# Binder edits against adenosine deaminase

The target is an adenosine deaminase from Bacillota.

Target sequence: MKANFIEALENHDVERVKRISKGDLHNHAPRGGNVSFIEKWAGVQIPRLNRKFSDLGDMQSWYVENIRCHCQGTDGYEVRIRAAFEQAKDDGVTKLVLSFGLGEETLYDNLPNFIKIISDIHKETAPEIEFIPELSLDRGTKVDSILNLCDEYFNMSFYQSIDICGNEFAQPIANFKPLYRLAKSYGLKLRAHAGEFGDADSVKEAVEELELDEVQHGIAAAKCKGTTSINNTKRALARFRRPR

Starting minibinder: SPEELQEKFEEYLDEIVDLLEKAQENSSSDNLDRLKKAAEIFLTSFEEVKDKPVSPELKEVLFEFFELLSIASIQFGFDFKEDLKSAKPFLNS

Modelled complex:
Amino acid sequence: MKANFIEALENHDVERVKRISKGDLHNHAPRGGNVSFIEKWAGVQIPRLNRKFSDLGDMQSWYVENIRCHCQGTDGYEVRIRAAFEQAKDDGVTKLVLSFGLGEETLYDNLPNFIKIISDIHKETAPEIEFIPELSLDRGTKVDSILNLCDEYFNMSFYQSIDICGNEFAQPIANFKPLYRLAKSYGLKLRAHAGEFGDADSVKEAVEELELDEVQHGIAAAKCKGTTSINNTKRALARFRRPR
Amino acid sequence: SPEELQEKFEEYLDEIVDLLEKAQENSSSDNLDRLKKAAEIFLTSFEEVKDKPVSPELKEVLFEFFELLSIASIQFGFDFKEDLKSAKPFLNS
């Protein structure tokens, strides 16, 4: 799916992009949205892509410069989530997995507030689509510092899936074992990115140590979705510092 | 001057972004300490300006910092709860 999506963007094939998402769609929640919906909400025209992205950092830069710049603050975050559901509707999706990075809930102070906002958006925009919220963690996360928080979070029965993204060399994946054991005890689907730069033994280790249900292989998705806000901030800083 | 103040906070944020990237690539105690200290410097400087009118451009820089600080504090177990709480009226205004 992700390779087909990137290929379609590279070839400027809008109709193919619409068709790729038939059935199940997996998006990082603030980034997968319908551009026309955002244009209408923001009252702006957003340039349509007229070139190929040279890499996924280029695609992320385009997103920051053309989409996120119009969608700042909590209102902007919400509109991006609405746009993701609108895109899923346009694509004929019946099941939508949205990944939310650990910490994004702090935009609304706590997880209960976040759940209410996201659930209301789902109900208002696309109640017919089966929505699967996913908690995503950066590979560099200090796991012992978030175990109690995640226990509280999983007990709220909002997240149905867990994933790890980011630099697969930041720490051994086995360090996530206590967290994945906890997630399994709550019935979450166990996913992780592995094998992007590691070998077959690294994929085997991830599957065995974390008891994964699924391994994510999309290098672009791990770097581009970035459970980190670093890439978004670096690109925003470049825009702040550009001569006018 | 407002321009000097904005450049100062942009430089702080740029350093914090670099240190955050390094900590996410390798979460050694040295990298975490450097990130934490850079965040503390930003916070000290923020206390000097939180009661003054700020340009929209500087407000955006401050918003980005607090968003990063919130995420990093969870990721790495930093205790900046009170600093984040005190910044919310500014961020929501």

Every structure and every effect on binding described here is a computer prediction, not a measurement.

## Round 1: L13Y/L68Y

L13Y/L68Y is predicted to be neutral. In the starting design, binder Leu13 rests against target Thr233 and Leu237, and binder Leu68 against target Ser229 and Thr233. Tyrosine is bulkier and adds a hydroxyl, but the variant cannot be placed reliably, so its contacts are unknown. The starting design remains the current lead.

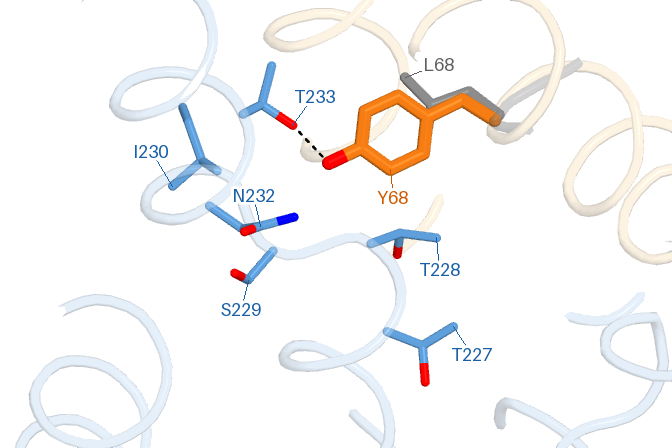
L68Y near target Ser229, Ile230 and Thr233, with the old side chain gray, the new one orange and target residues blue. Only one of the repeated predictions is pictured each time, with dashes for its possible hydrogen bonds; the description keeps to bonds found in a majority of the models.

## Round 2: E10Y/E25L/E64Q/F76T

E10Y/E25L/E64Q/F76T ranks lower than the current lead and is dropped. Binder Glu64 forms a salt bridge with target Arg68 and a hydrogen bond to target Thr233, while the other three edited residues only graze the enzyme. Uncharged glutamine cannot keep the salt bridge, which is one possible cost. With four edits and no dependable model of the complex, the cause stays open.

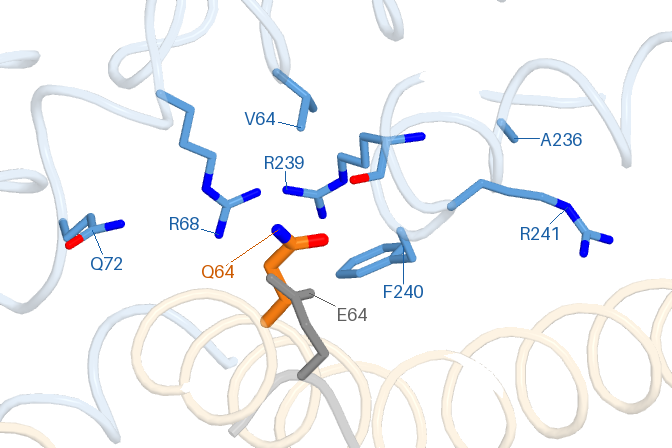
E64Q with target Arg68, Gln72 and Phe240.

## Round 3: S27P/Q75N

With S27P/Q75N, predicted affinity rises sharply, and this variant becomes the current lead. Binder Ser27, in a loop, only brushes target Gly140 and Ala170, whereas the ring of Pro27 sits against both. Proline also restricts the backbone and may steady the loop.

On helix 3, binder Gln75 makes a backbone-to-backbone hydrogen bond with target Lys142. Asn75 keeps it, adds hydrogen bonds to target Thr141 and the backbone of target Leu102, and nestles against Thr141. Being one methylene shorter seems to put the amide where these partners can reach it. Both edits add contacts, so neither can take sole credit.

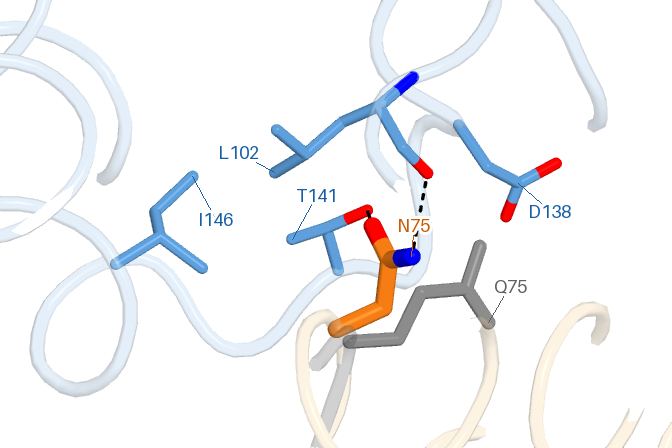
Q75N among target Leu102, Asp138, Thr141 and Ile146.

## Round 4: L20N/I74V

L20N/I74V is computed to be favorable, and both edits are carried forward. Binder Ile74 lies against target Leu102 and Leu149; the smaller Val74 keeps Leu102 and trades Leu149 for Gly103. Glycine has no side chain, so a compact neighbor may let helix 3 approach the target backbone closely.

Binder Asn20 gives up the contact that Leu20 makes with target Ile230. As the binder repositions, its helix 1 also loses contacts with target Leu237 and Arg241, including a salt bridge from binder Asp14. The improvement suggests that these helix 1 contacts are dispensable.

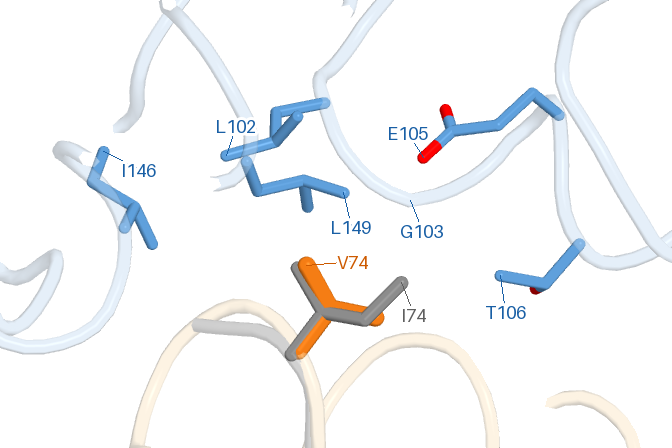
I74V beside target Leu102, Gly103 and Leu149.

## Round 5: E25K/S55P

E25K/S55P ranks level with the current lead and is not kept. Binder residue 25 hydrogen-bonds to target Asn167 through its backbone, which may be why the bond survives a charge reversal. Lys25 also leans on Asn167, and a shift in placement brings binder Phe63 to target Gly73, without evident benefit. Binder loop position 55 has no lasting contact as serine or proline.

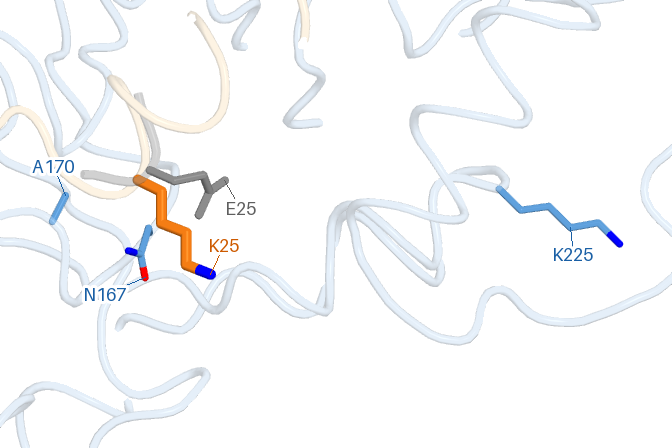
E25K near target Asn167, Ala170 and Lys225.

## Round 6: Q6E/E7N/F65T/E67D

Q6E/E7N/F65T/E67D scores above the current lead and replaces it. Binder positions 6, 7 and 65 make no consistent contact before or after, and shortening Glu67 to aspartate loosens its contact with target Leu107.

The gains appear elsewhere as the binder settles differently. Its Phe63 now lies against target Gly73 and Leu107, and its Glu64 regains the salt bridge with target Arg68, although its Ser70 loses a hydrogen bond to target Thr106. The shorter Asp67 may leave room for an aromatic ring, a better match for leucine, but no edit is isolated.

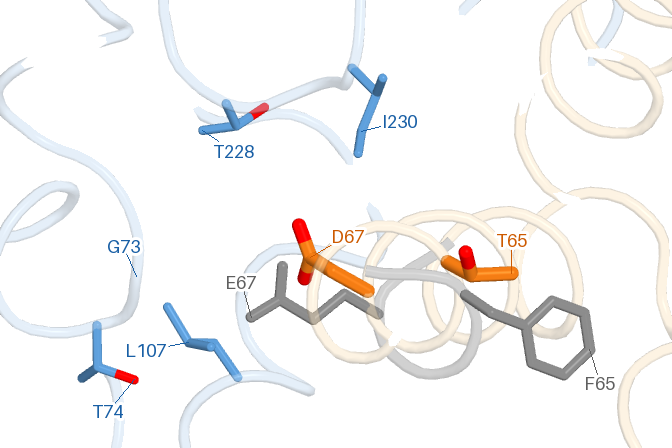
E67D and F65T with target Gly73, Thr74 and Leu107.

## Round 7: V61N/S70L

V61N/S70L is predicted to be strongly deleterious and is discarded. Binder Leu70 presses on target Thr106, which Ser70 only skims, and Asn61 comes faintly within reach of target Arg235, where Val61 has no regular partner. The binder moves, and its Asp67 takes the place of Phe63 against target Leu107. Both Phe63 contacts and the Glu64 salt bridge disappear, probably a poor exchange for the added packing.

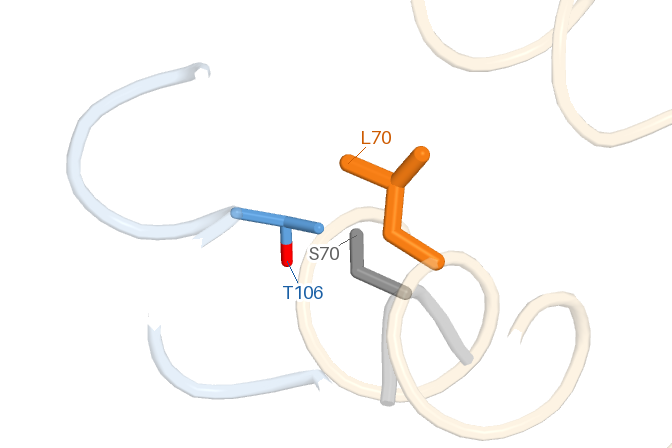
S70L beside target Thr106.

## Round 8: L32E/V61N

Predicted affinity falls steeply with L32E/V61N, so the current lead stands. On helix 2, binder Glu32 forms a salt bridge with target Lys142 that leucine cannot make. Yet binder Asp67 again displaces Phe63 from target Leu107, and binder Glu64 again parts from target Arg68. The same losses in two variants sharing V61N cast suspicion on that edit, though it is never tried alone. Val61 may support the interface indirectly, since valine suits helix packing better than asparagine.

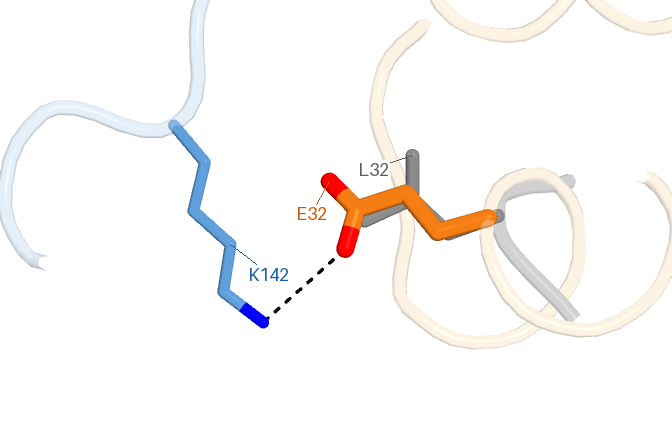
L32E next to target Lys142.

## Round 9: D14L/S70G/N75D/K88H

D14L/S70G/N75D/K88H scores far below the current lead and is set aside. No reliable complex emerges, so only the former contacts offer clues. Aspartate at binder position 75 has the size of asparagine but lacks its hydrogen-bond donor, and brings a charge near target Asp138. Binder Lys88, on helix 4, pairs with target Asp109 and hydrogen-bonds to the backbone of target Thr106; histidine is shorter and mostly uncharged. Gly70 may also weaken helix 3, while binder Asp14 has no persistent contact to lose.

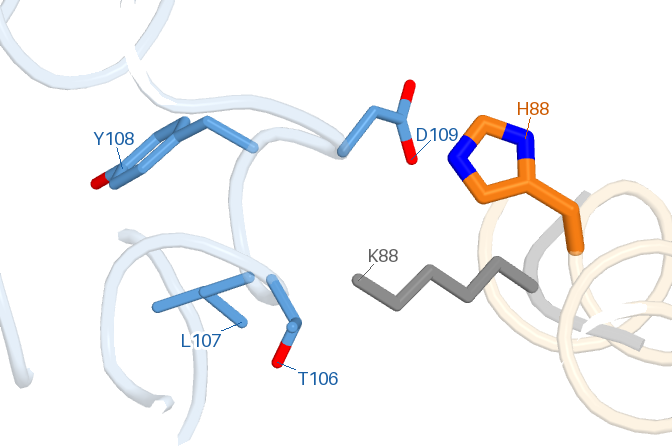
K88H, laid onto the earlier design's pose, near target Thr106 and Asp109.

## Round 10: E21A/F76T

E21A/F76T is computed to be highly unfavorable and is not adopted. Binder Glu21 has no stable partner in the current lead, and binder Phe76 only skirts target Gly140, Thr141, Lys142 and Ser145. The variant's placement is uncertain, and these sparse contacts do not explain the loss. F76T also features in round 2, so the large ring may help support neighboring Asn75, a role threonine would fill poorly.

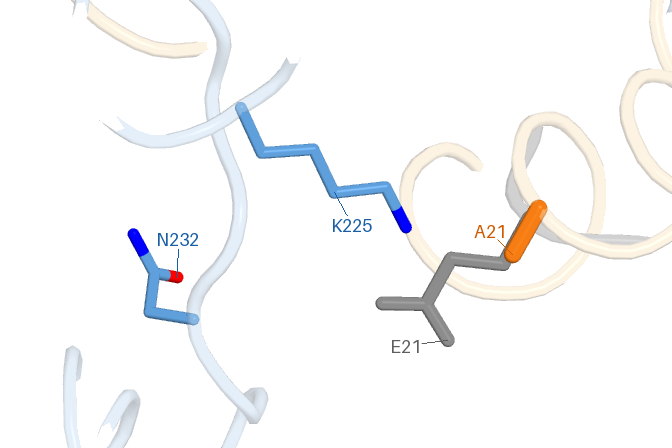
E21A, laid onto the earlier design's pose, near target Lys225 and Asn232.

## Round 11: E3D/L13S

E3D/L13S leaves predicted affinity essentially unchanged, and the current lead is retained. The binder moves, but neither helix 1 position engages the target consistently, before or after. Binder Leu13 has been off target Leu237 since round 4, which may explain why a small polar serine does about as well.

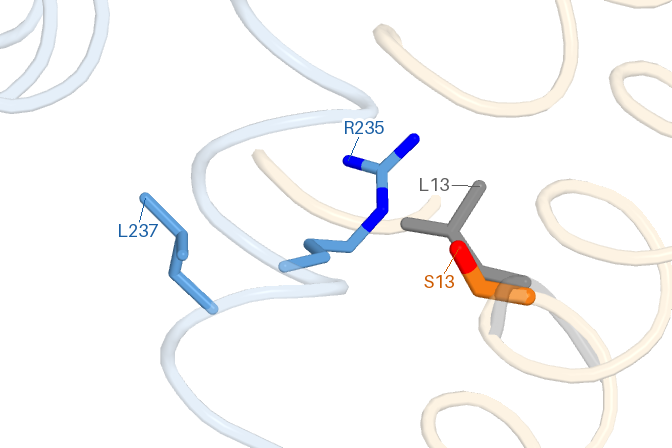
L13S with target Arg235 and Leu237.

## Round 12: E6D/A23N/E25V/N75H

E6D/A23N/E25V/N75H ranks much lower than the current lead and is abandoned. Binder positions 6 and 23 have no regular target partners, and position 25 uses only its backbone. Suspicion therefore falls on binder His75, whose ring may not fit where asparagine bonds to target Leu102 and Thr141. This is only an inference, because the complex cannot be modelled with confidence and Asn23 and Val25 could also weaken helix 1.

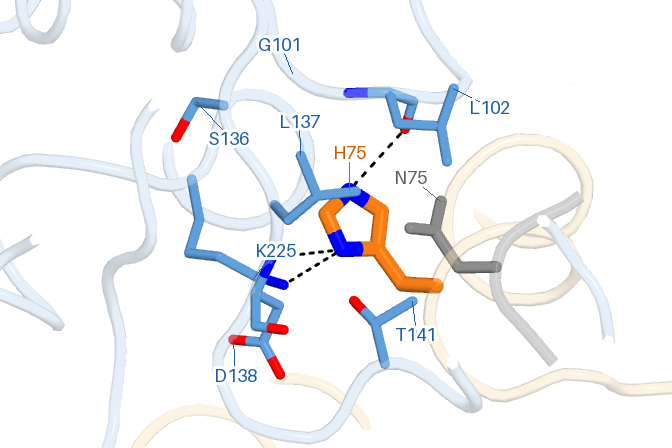
N75H among target Leu102, Asp138 and Thr141.

## Round 13: E11D/F66L

The predicted effect of E11D/F66L is neutral, and neither edit is retained. Each preserves the character of a binder side chain, acidic on helix 1 and hydrophobic on helix 3. Although the binder's placement changes, neither position holds a target contact in either design, which fits the even result.

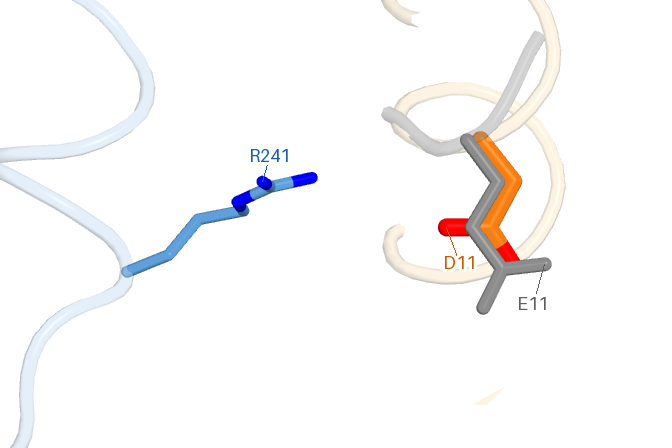
E11D with target Arg241.

## Round 14: L13V/K85E

L13V/K85E scores below the current lead and goes no further. Binder Val13 reaches target Leu237, and helix 1 picks up target Phe240 and Arg241. In exchange, binder Gln24 leaves target Asp138, Glu25 loses its backbone bond to target Asn167, and Phe63 leaves target Leu107.

Binder Lys85 has no fixed partner, but Glu85 puts a negative charge close to target Asp109. Since position 13 tolerates tyrosine and serine in earlier rounds, this repulsion is a plausible contributor.

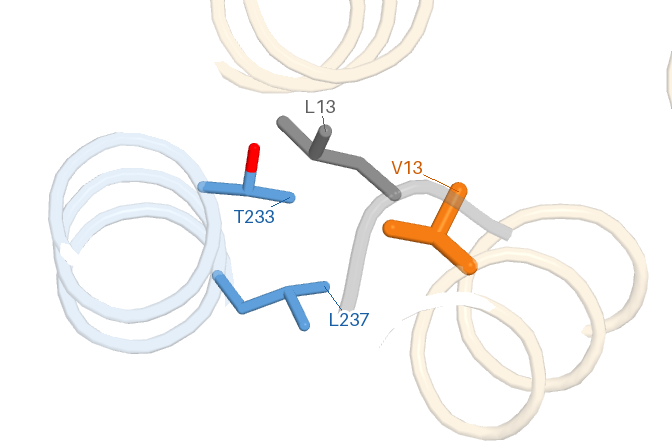
L13V beside target Thr233 and Leu237.

## Round 15: E10V/D14I/E60Q/V61L

For E10V/D14I/E60Q/V61L, predicted affinity falls markedly, and the edits are dropped. Three binder positions that previously stood clear now touch the target: Val10 meets Phe240 and Arg241, Ile14 meets Leu237, and Leu61 meets Ala236, Leu237 and Phe240. Binder Gln60 also hydrogen-bonds to target Gln72, which Glu60 only grazes.

As the binder shifts, its Gln24 loses target Asp138, but the contacts alone do not account for so large a decline. Covering this hydrophobic stretch of the target appears to offer little.

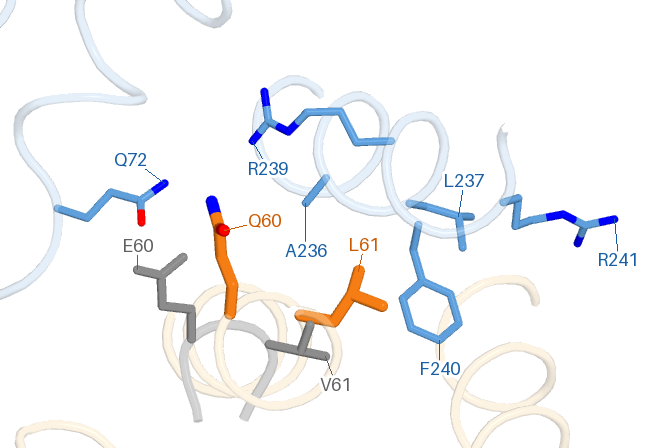
E60Q and V61L near target Gln72, Ala236, Leu237 and Phe240.

## Round 16: E10V/E60K/E64M/N75Q

E10V/E60K/E64M/N75Q is predicted to be severely deleterious, leaving the current lead in place. Binder Val10 and Lys60 reach target Arg241 and Phe240, respectively. Binder Met64 exchanges the salt bridge with target Arg68 for packing against target Thr233 and Leu237.

Returning binder position 75 to glutamine removes the bonds to target Leu102 and Thr141, leaving only the backbone link to Lys142. This mirrors round 3 and supports the idea that the amide's reach matters. Binder Gln24 and Phe63 also lose target Asp138 and Leu107, so the damage may be shared.

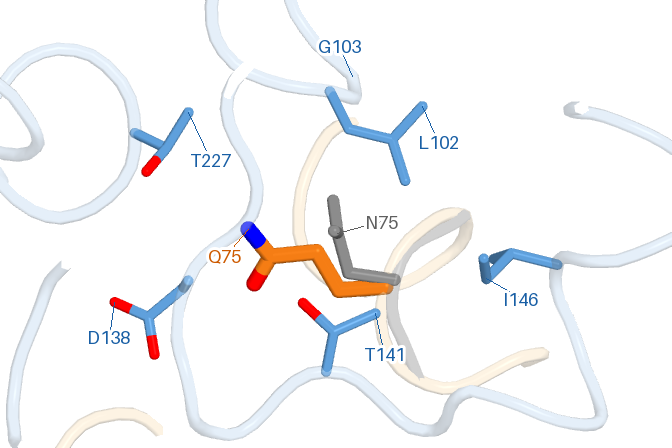
N75Q among target Leu102, Asp138, Thr141 and Ile146.

## Round 17: E10N/E21D/A23F/K88E

E10N/E21D/A23F/K88E ranks far lower than the current lead and is rejected. Of these binder residues, only Lys88 has firm target contacts. Glutamate there would face target Asp109 with a like charge and could not donate a hydrogen bond to the Thr106 backbone. That reading agrees with round 9, although the variant has no trustworthy placement and the bulky Phe23 could also disturb the binder's fold.

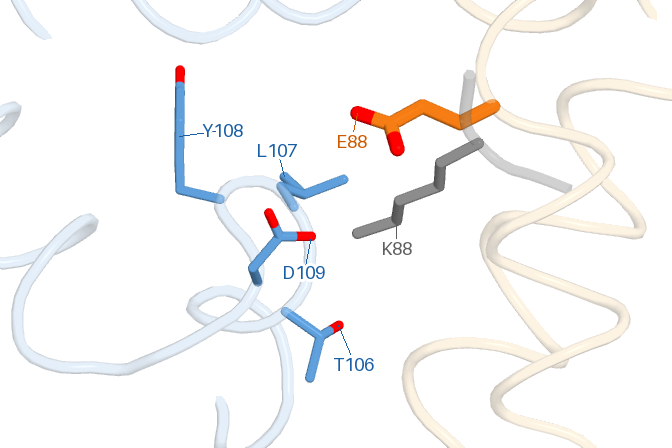
K88E near target Thr106, Tyr108 and Asp109.

## What this target wants from a binder

The best design comes from round 6 and carries Q6E/E7N/L20N/S27P/F65T/E67D/I74V/Q75N. It ranks far above the starting design, and its interface is predicted with confidence.

Final sequence: SPEELENKFEEYLDEIVDLNEKAQENPSSDNLDRLKKAAEIFLTSFEEVKDKPVSPELKEVLFETFDLLSIASVNFGFDFKEDLKSAKPFLNS

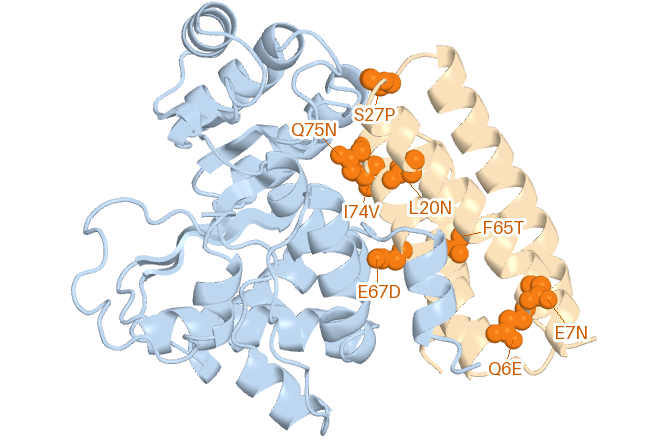
The whole final complex, with the target pale blue, the binder pale orange and side chains that differ from the start as orange spheres.

The predictions favor an interface carried by binder helix 3. Position 75 appears to need a short, neutral amide, with asparagine linking target Leu102, Thr141 and Lys142. Beside it, compact hydrophobic side chains suit the target: Val74 against Leu102 and Gly103, and Ile71 against Gly103. Further along, aromatic Phe63 covers target Gly73 and Leu107, and acidic Glu64 pairs with target Arg68.

Two flanking regions complete the site. Binder Pro27 rests on target Gly140 and Ala170, while Gln24 meets target Asp138 and the backbone of residue 25 bonds to target Asn167. On helix 4, a long, positive side chain at position 88 serves both target Asp109 and the Thr106 backbone.

The predictions disfavor variants that replace binder Asn75, Lys88 or Glu64, put acids near target Asp109, or alter the inconspicuous Val61, Ser70 and Phe76. Each of these edits comes with others, so the individual assignments are tentative. Extra contacts around target Leu237, Phe240 and Arg241 do not make up for losses at the main site, and the predictions favor preserving its short polar links and close packing.